User: A leucine in a loop of the target, a PIN domain-containing protein from Bacteroidota, lies among several side chains of a modelled nanobody. How should I read edits to this binder?

Target: MGSRYLLDSNTVIDYVGELLPEPVAMTLDSMFNEELNISIVVYIEVLGFNGRIESMKRLQAFLDMGSIYYVNRIVALQTIAIRKKHKIKLPDAIIAATAMVHNFTLLTRNTSDFKKIEGLLIANPHEL

Starting nanobody: EVQLVESGGGLVQAGGSLRLSCVASGISDSDPTMAWYRQPPGNERDWVATINFDFTIAADSVKGRFTVSRDNAKNTLYLQMNSLEPEDTATYYCWDRKNKIWGQGTLVTVSS

This is the structural model for those sequences.
Amino acid sequence: MGSRYLLDSNTVIDYVGELLPEPVAMTLDSMFNEELNISIVVYIEVLGFNGRIESMKRLQAFLDMGSIYYVNRIVALQTIAIRKKHKIKLPDAIIAATAMVHNFTLLTRNTSDFKKIEGLLIANPHEL
Amino acid sequence: EVQLVESGGGLVQAGGSLRLSCVASGISDSDPTMAWYRQPPGNERDWVATINFDFTIAADSVKGRFTVSRDNAKNTLYLQMNSLEPEDTATYYCWDRKNKIWGQGTLVTVSS
């Protein structure tokens, strides 16, 4: 399927950290080799963590290979609309809005947190 | 040559705890990617948990009950299993991603 994906923070950490079962990791290898889309919020959340130097270097190298999507006015307005309808934390609302504005499917293992948002496409990495 | 030897399995009552160990020899990386899998009787191996450096993840079925950890000084991978259920009955295997090597397994039986 020709879906385009936007990654949440856990998906980045799980993938770069080599934490995923091999079949899941191989599927993601193929997807991310073609296209890697990252919200600026995810970039900040992941790299704002105080981990080991080697772990943080791997995370930064991975994220820097991706297309980084910033919070422009259109994303901000979509975020506002989401937050008026749903009780959702600001970072999650921005990530959801970014996916909706750019026609991405949000790749997250925390699907229950996002399912209530109408029009948001969601996929779980473990279920692809 | 990499070898993995699991231990710590046994019979335990539901609600109990066990700690499994996997001693690795021949591993050159200080924090290699390693995982626990389990094979329930008559079923295929299922992923349980993975560790790499300071990152860990566990399968939803064991999240909050099982914790993977590592002691690099002893080249030993651990699986702390709490709140055990009969469904956790399986042979537990240690796995090294880099070398694609399995241990021999250690049997865990959870009685009700």
């Amino acid at each position: 399927m020709g879906s385009r994906y936007l990654l949440d923070s856990n998906t980045v950490i799980d993938y770069v950290g080599e934490l995923l079962p091999e079949p899941v990791a191989m599927t993601l290898d193929s997807m991310f080799n073609e296209e890697l889309n990252i919200s600026i919020v995810v970039y900040i959340e992941v790299l704002g963590f105080n981990g080991r130097i080697e772990s943080m270097k791997r995370l930064q190298a991975f994220l820097d290979m991706g297309s980084i999507y910033y919070v422009n006015r259109i994303v901000a307005l979509q975020t506002i609309a989401i937050r008026k309808k749903h009780k959702i934390k600001l970072p999650d609302a921005i990530i959801a809005a970014t996916a909706m504005v750019h026609n991405f499917t949000l790749l997250t293992r925390n699907t229950s947190d996002f399912k209530k948002i109408e029009g948001l496409l969601i996929a779980n990495p473990h279920e692809l | 040559e990499v070898q993995l030897v699991e231990s710590g399995g046994g019979l335990v009552q539901a609600g109990g705890s066990l700690r499994l160990s996997c001693v690795a020899s021949g591993i050159s990386d200080s924090d290699p990617t390693m995982a626990w899998y389990r094979q329930p009787p008559g079923n295929e191996r299922d992923w349980v948990a993975t560790i790499n450096f300071d990152f860990t993840i566990a399968a939803d079925s064991v999240k909050g009950r099982f914790t993977v950890s590592r002691d690099n000084a002893k080249n030993t991978l651990y699986l702390q299993m709490n709140s055990l259920e009969p469904e956790d009955t399986a042979t537990y295997y240690c796995w090294d991603r880099k070398n694609k090597i399995w241990g021999q397994g250690t049997l865990v039986t959870v009685s009700s």

Model: Every structure here, and every gain, loss or tie, is computed rather than measured. Each design is compared with the current lead, initially the starting nanobody. Numbering is sequential along each chain, not an antibody scheme, and that leucine is target Leu19.

User: Tell me plainly whether I51S with F55M helps or harms binding.

Model: The pair harms predicted binding. In the binder's CDR2, Ile51 only grazes target Leu19, while Phe55 nestles against target Ile13, Leu19, Phe49, Ser55 and Leu59. Losing a ring from that mostly hydrophobic patch may be costly, but the edits come together and the design has no reliable pose.

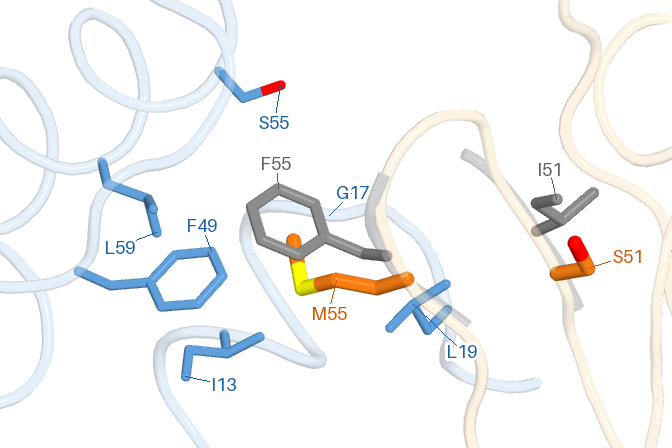
F55M and I51S, with old side chains gray, new ones orange, and target residues including Ile13, Leu19 and Phe49 blue. Only one of the repeated predictions is pictured each time, with dashes for its possible hydrogen bonds; only those that persist from model to model count as bonds in the text.

User: Could T33I boost affinity for the target?

Model: No, predicted affinity falls. The binder's Thr33, in CDR1, touches and hydrogen-bonds to target Glu18. Isoleucine lacks the hydroxyl for that bond, though its own contacts are uncertain here.

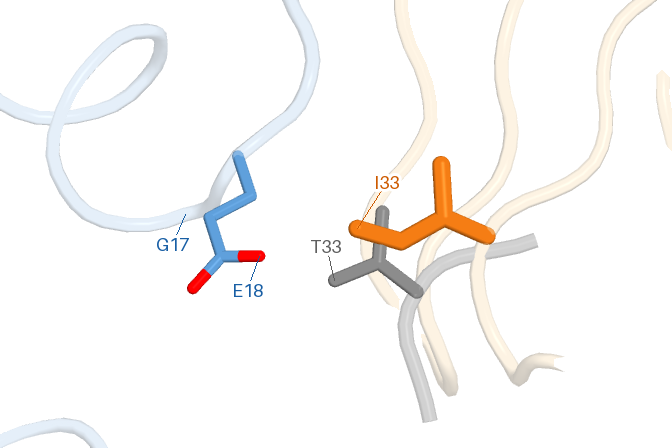
T33I beside target Gly17 and Glu18.

User: Is binding preserved, improved or reduced following A58I?

Model: Reduced, in the prediction. The binder's Ala58, in CDR2, has no lasting contact with the target, and the edited nanobody cannot be placed reliably, so contacts don't explain this.

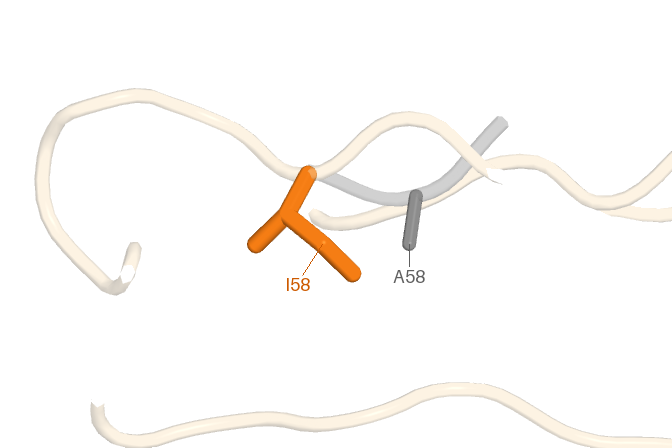
A58I, with no target residue near enough to draw.

User: Does R97L help or harm?

Model: It is predicted to harm binding. The binder's Arg97, in CDR3, rests against target Glu18. No dependable pose emerges with leucine, but removing a positive charge beside an acid is a plausible cost.

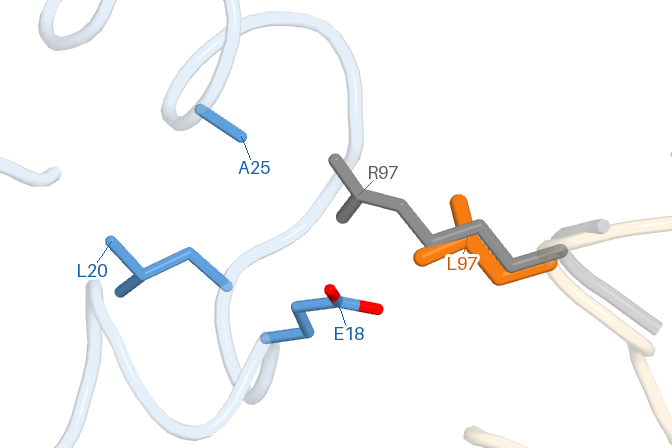
R97L with target Glu18, Leu20 and Ala25.

User: Could D31N strengthen binding?

Model: No, it is expected to weaken it. The binder's Asp31, in CDR1, forms a salt bridge with target Arg52. Asparagine is similar in shape but uncharged, which may explain the drop, although its placement is unclear.

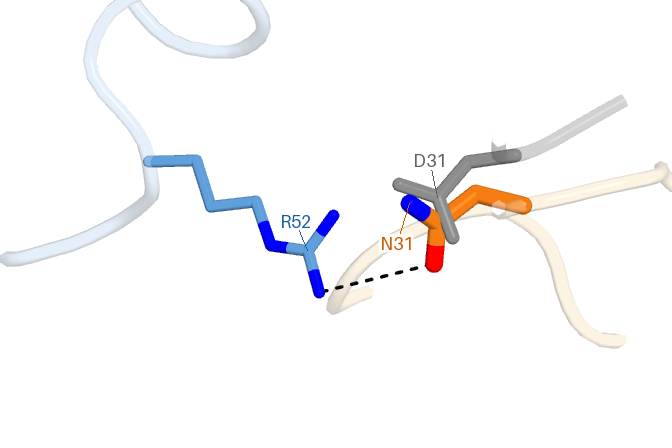
D31N beside target Arg52.

User: Is binding preserved, improved or reduced following D54E with I57S?

Model: Improved, by prediction, and this design becomes the current lead. In the binder's CDR2, the longer Glu54 keeps aspartate's hydrogen bond to the backbone of target Arg52 and reaches target Phe49, though the bond to target Ser55 goes. Binder Ile57 lies against target Asp14, Leu19 and Arg109; serine stays on the leucine and hydrogen-bonds to the arginine.

That arginine also gains a bond to the backbone of binder Ala58 and a salt bridge with binder Asp60, and no longer sits near the like-charged binder Lys63. Neither edit can take sole credit.

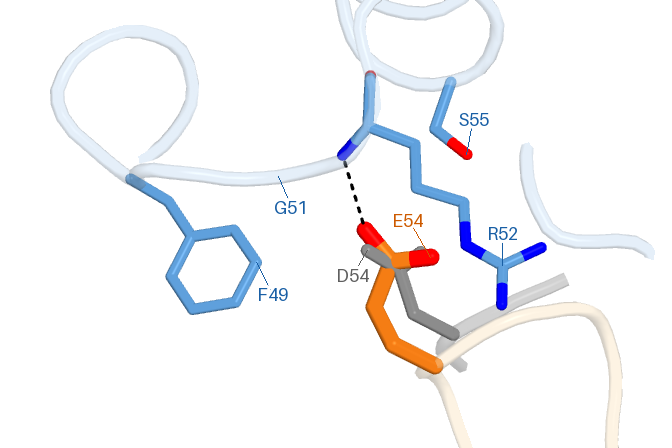
D54E with target Phe49, Gly51, Arg52 and Ser55.

User: Tell me whether T50S helps or harms.

Model: It helps predicted binding greatly and joins the current lead. At this CDR2 position, both threonine and serine touch target Leu19 and hydrogen-bond to its backbone. New bonds link binder Thr33 to the backbone of target Glu18 and binder Ser57 to target Asp14, while binder Asp31 loses its salt bridge. Shedding a methyl group may let the surfaces settle together.

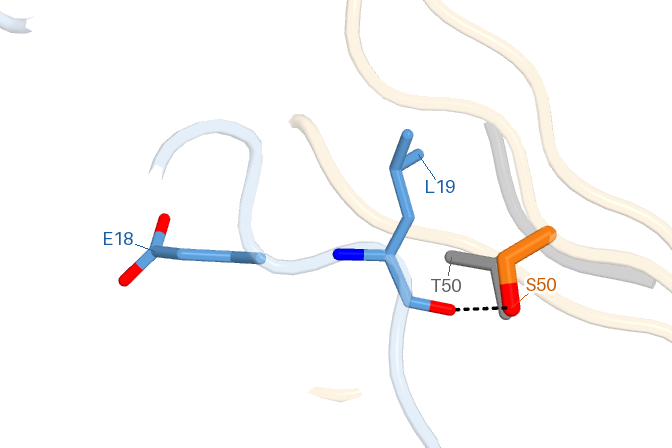
T50S beside target Glu18 and Leu19.

User: Could A58I raise affinity in this background?

Model: Yes, computed affinity rises, and the edit is carried forward. Like alanine, binder Ile58 bonds to target Arg109 through its backbone. Binder Glu54 gains a salt bridge with target Arg52, binder Thr33 meets target Leu19, and binder Asp60 trades its bridge to target Arg109 for a hydrogen bond to target Thr111. Since A58I sets back the starting design, its value seems to depend on the intervening edits.

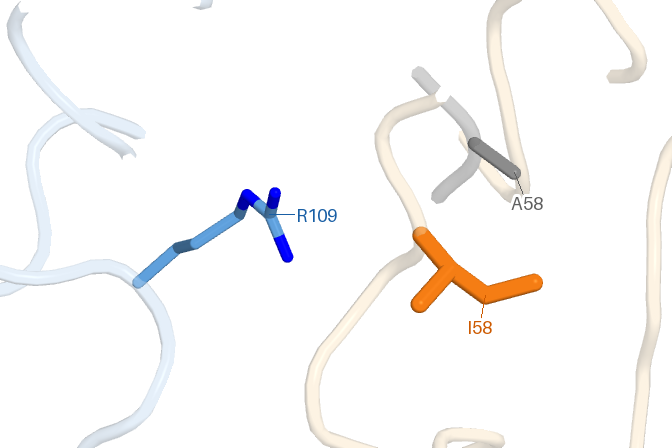
A58I beside target Arg109.

User: Is binding preserved, improved or reduced after T56F?

Model: Roughly preserved in the model, so the current lead keeps Thr56. This CDR2 threonine only skims target Leu19 and Arg109, and phenylalanine only skims target Asp14 and Leu19. The ring apparently finds little to grip.

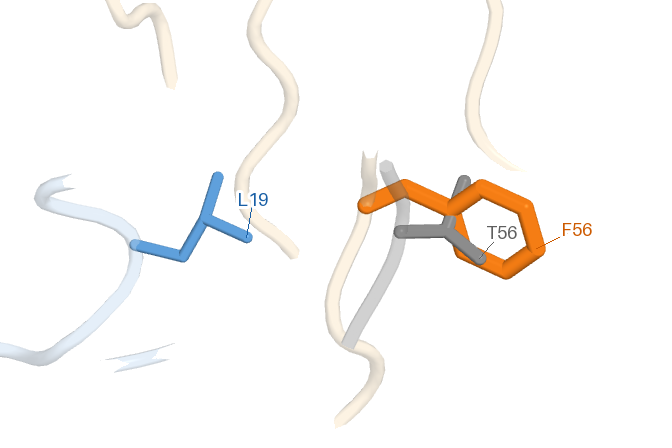
T56F near target Leu19.

User: Does E54I help or harm?

Model: It harms predicted binding badly. Binder Glu54 touches target Phe49, pairs with the charge of target Arg52, and hydrogen-bonds to that arginine's backbone and to target Ser55. Isoleucine yields no trustworthy pose, perhaps because its branched, nonpolar side chain cannot serve those polar partners.

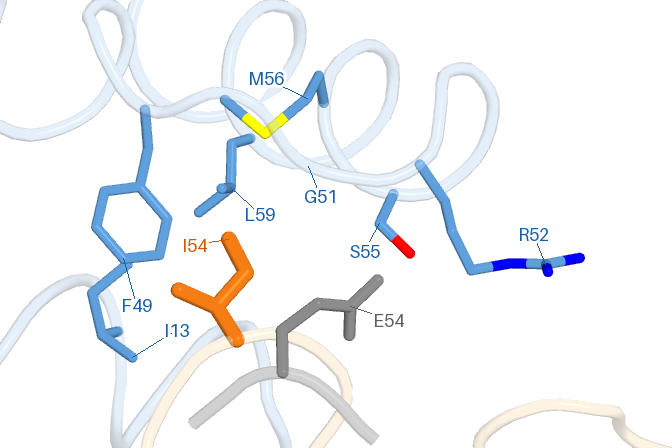
E54I among target residues including Phe49, Arg52 and Ser55.

User: Could T33I with S50T boost affinity?

Model: No, modelled affinity drops sharply. Binder Ile33 leans on target Glu18, without threonine's bond to that backbone or its contact with target Leu19. Binder Thr50 keeps serine's contacts but reverses an earlier large gain, so the loss cannot be pinned on isoleucine.

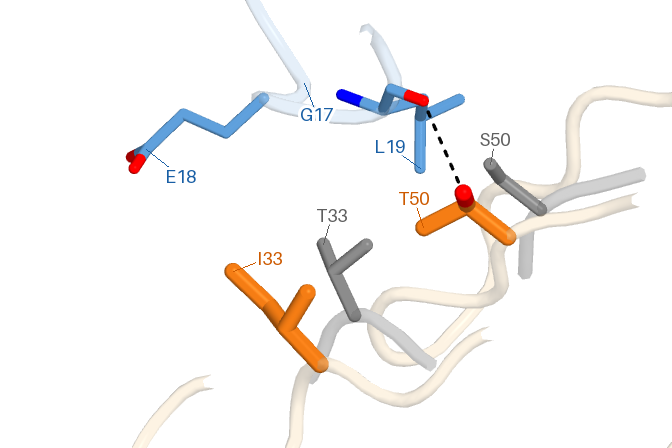
S50T and T33I with target Gly17, Glu18 and Leu19.

User: Does S57K preserve, improve or reduce binding?

Model: It greatly reduces predicted binding. Binder Ser57 hydrogen-bonds to both Asp14 and Arg109 of the target. Lysine's placement is unresolved, but it may be too long for this spot and repelled by the arginine.

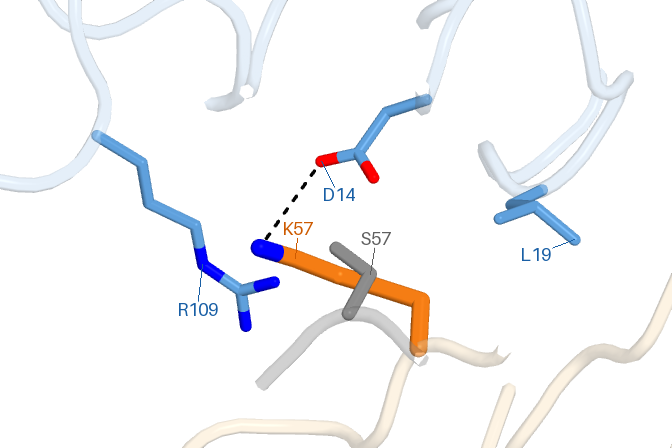
S57K with target Asp14, Leu19 and Arg109.

User: Tell me plainly whether E54D, S57Q and I58L together help or harm.

Model: They harm computed binding severely. They shorten the acid facing target Arg52, enlarge the residue linking target Asp14 and Arg109, and reshape its neighbour in CDR2. With three edits and no credible pose, the cause stays open.

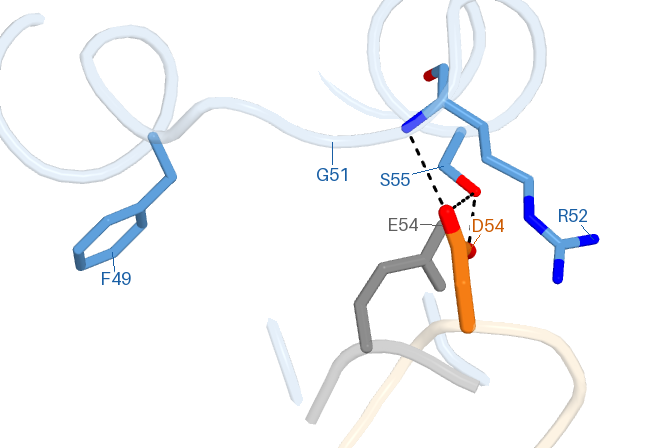
E54D with target Phe49, Gly51, Arg52 and Ser55.

User: Could E54Y tighten binding?

Model: No, binding is expected to be much weaker. Binder Tyr54 lies against target Phe49, Gly51 and Arg52 and keeps the backbone bond, but lacks glutamate's salt bridge and its bond to target Ser55. Aromatic packing seems a poor substitute for the acid.

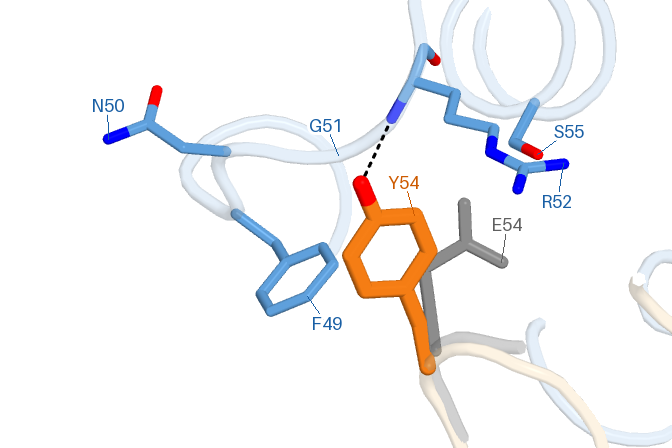
E54Y among target residues including Phe49, Gly51 and Arg52.

User: Is binding preserved, improved or reduced following F53E?

Model: Much reduced, in the prediction. Binder Phe53, in CDR2, rests on target Arg52, and glutamate forms a salt bridge there instead. Meanwhile, binder Trp47, Glu54 and Phe55 lose their packing against target Pro21, Phe49 and Leu59, respectively. The new charge pair apparently does not compensate.

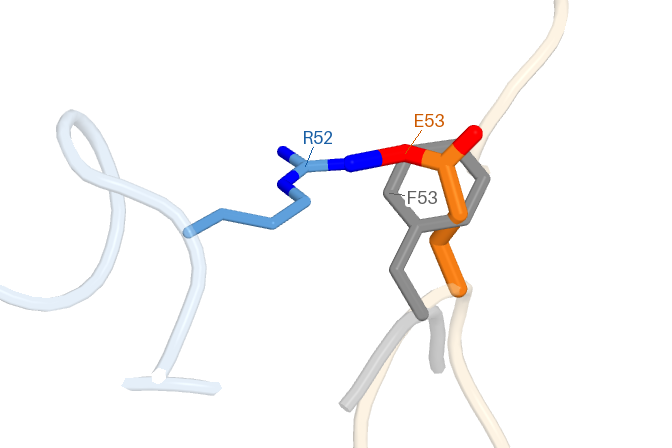
F53E beside target Arg52.

User: Does F53W with S57G help or harm?

Model: The pair harms modelled binding greatly. Binder Trp53 rests on target Arg52 as phenylalanine does, but binder Gly57 loses serine's bonds to target Asp14 and Arg109 and hardly reaches target Leu19. The missing hydroxyl is a reasonable suspect, though neither edit is isolated.

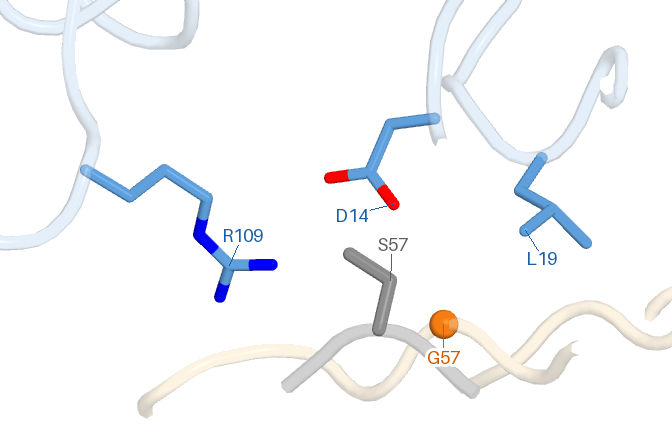
S57G with target Asp14, Leu19 and Arg109.

User: Could S57N boost affinity?

Model: No, predicted affinity falls steeply. Binder Asn57 keeps serine's partners and adds a bond to the backbone of target Leu19. However, binder Thr33 loses its hold on target Glu18 and Leu19, suggesting that the larger side chain disturbs the fit elsewhere.

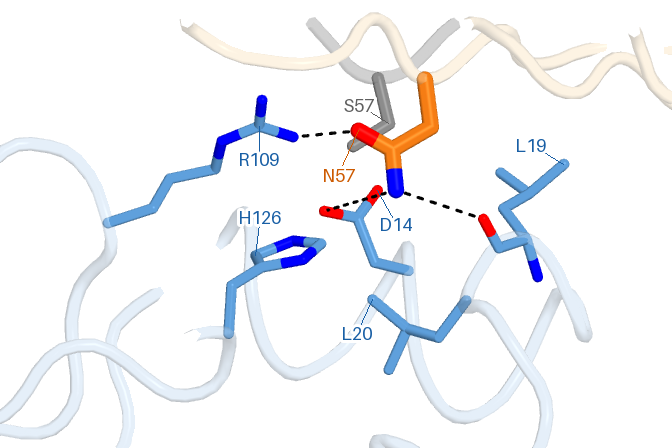
S57N among target residues including Asp14, Leu19 and Arg109.

User: Is binding preserved, improved or reduced following T33I, F53E and K98R?

Model: Improved, by prediction, making this the current lead. In the binder's CDR3, Lys98 has no stable target contact, whereas arginine forms a salt bridge with target Glu18. Binder Arg97 gives up its own bridge to that acid and bonds to the backbones of target Glu18 and Leu20. Binder Ile33 exchanges threonine's contacts for packing against target Glu18, and binder Glu53 only brushes target Arg52.

K98R may drive the gain, since the other two edits otherwise appear only in poorer designs, but it is never tried alone.

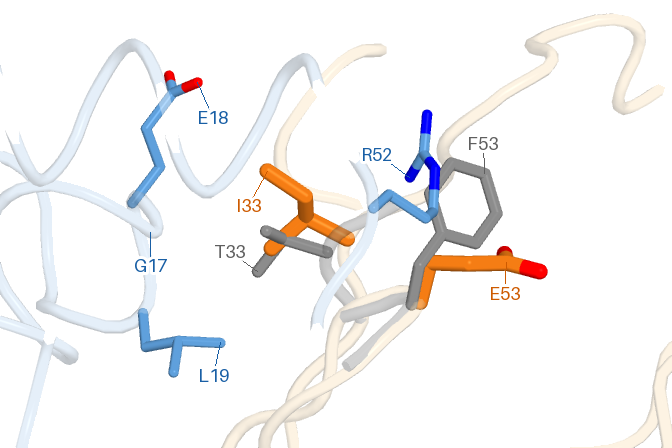
T33I and F53E with target Gly17, Glu18, Leu19 and Arg52.

User: Which design is best overall, and what does this target want from a binder?

Model: The best carries T33I, T50S, F53E, D54E, I57S, A58I and K98R, and is predicted to bind far better than the start, with a confidently modelled interface.

Its sequence: EVQLVESGGGLVQAGGSLRLSCVASGISDSDPIMAWYRQPPGNERDWVASINEEFTSIADSVKGRFTVSRDNAKNTLYLQMNSLEPEDTATYYCWDRRNKIWGQGTLVTVSS

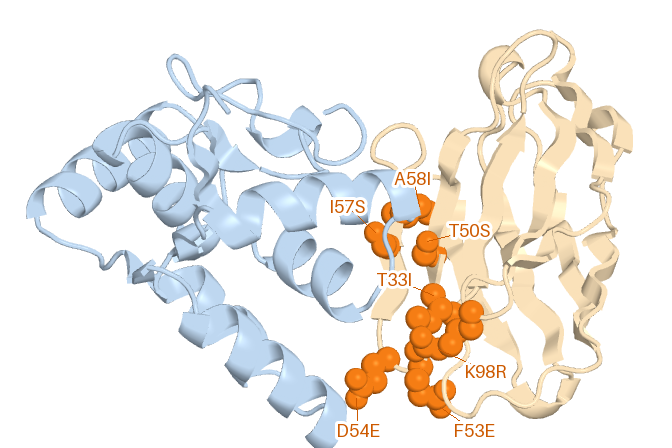
The whole final complex, with the target pale blue, the binder pale orange and side chains that differ from the start as orange spheres.

The predictions favor small hydroxyl side chains around target Leu19: binder Ser50 bonds to its backbone, and binder Ser57 links target Asp14 and Arg109. They favor glutamate at binder position 54, facing target Arg52 and Ser55, and retain the aromatic binder Phe55 against target Ile13 and Phe49. Binder Ile58 is favored only after the nearby CDR2 edits.

Positive side chains suit the target's acids, with binder Arg97, Arg98 and Lys100 meeting target Glu18 and Glu22. In the binder's framework, Tyr37 and Trp47 cover target Pro21, Asp60 bonds to target Thr111 and Ser112, and Lys63 pairs with target Asp113.

In the binder, the predictions disfavor isoleucine or tyrosine at 54, lysine or asparagine at 57, threonine at 50, leucine at 97, and T33I or F53E alone. An added hydrogen bond or salt bridge appears to pay only when the rest of the interface accommodates it.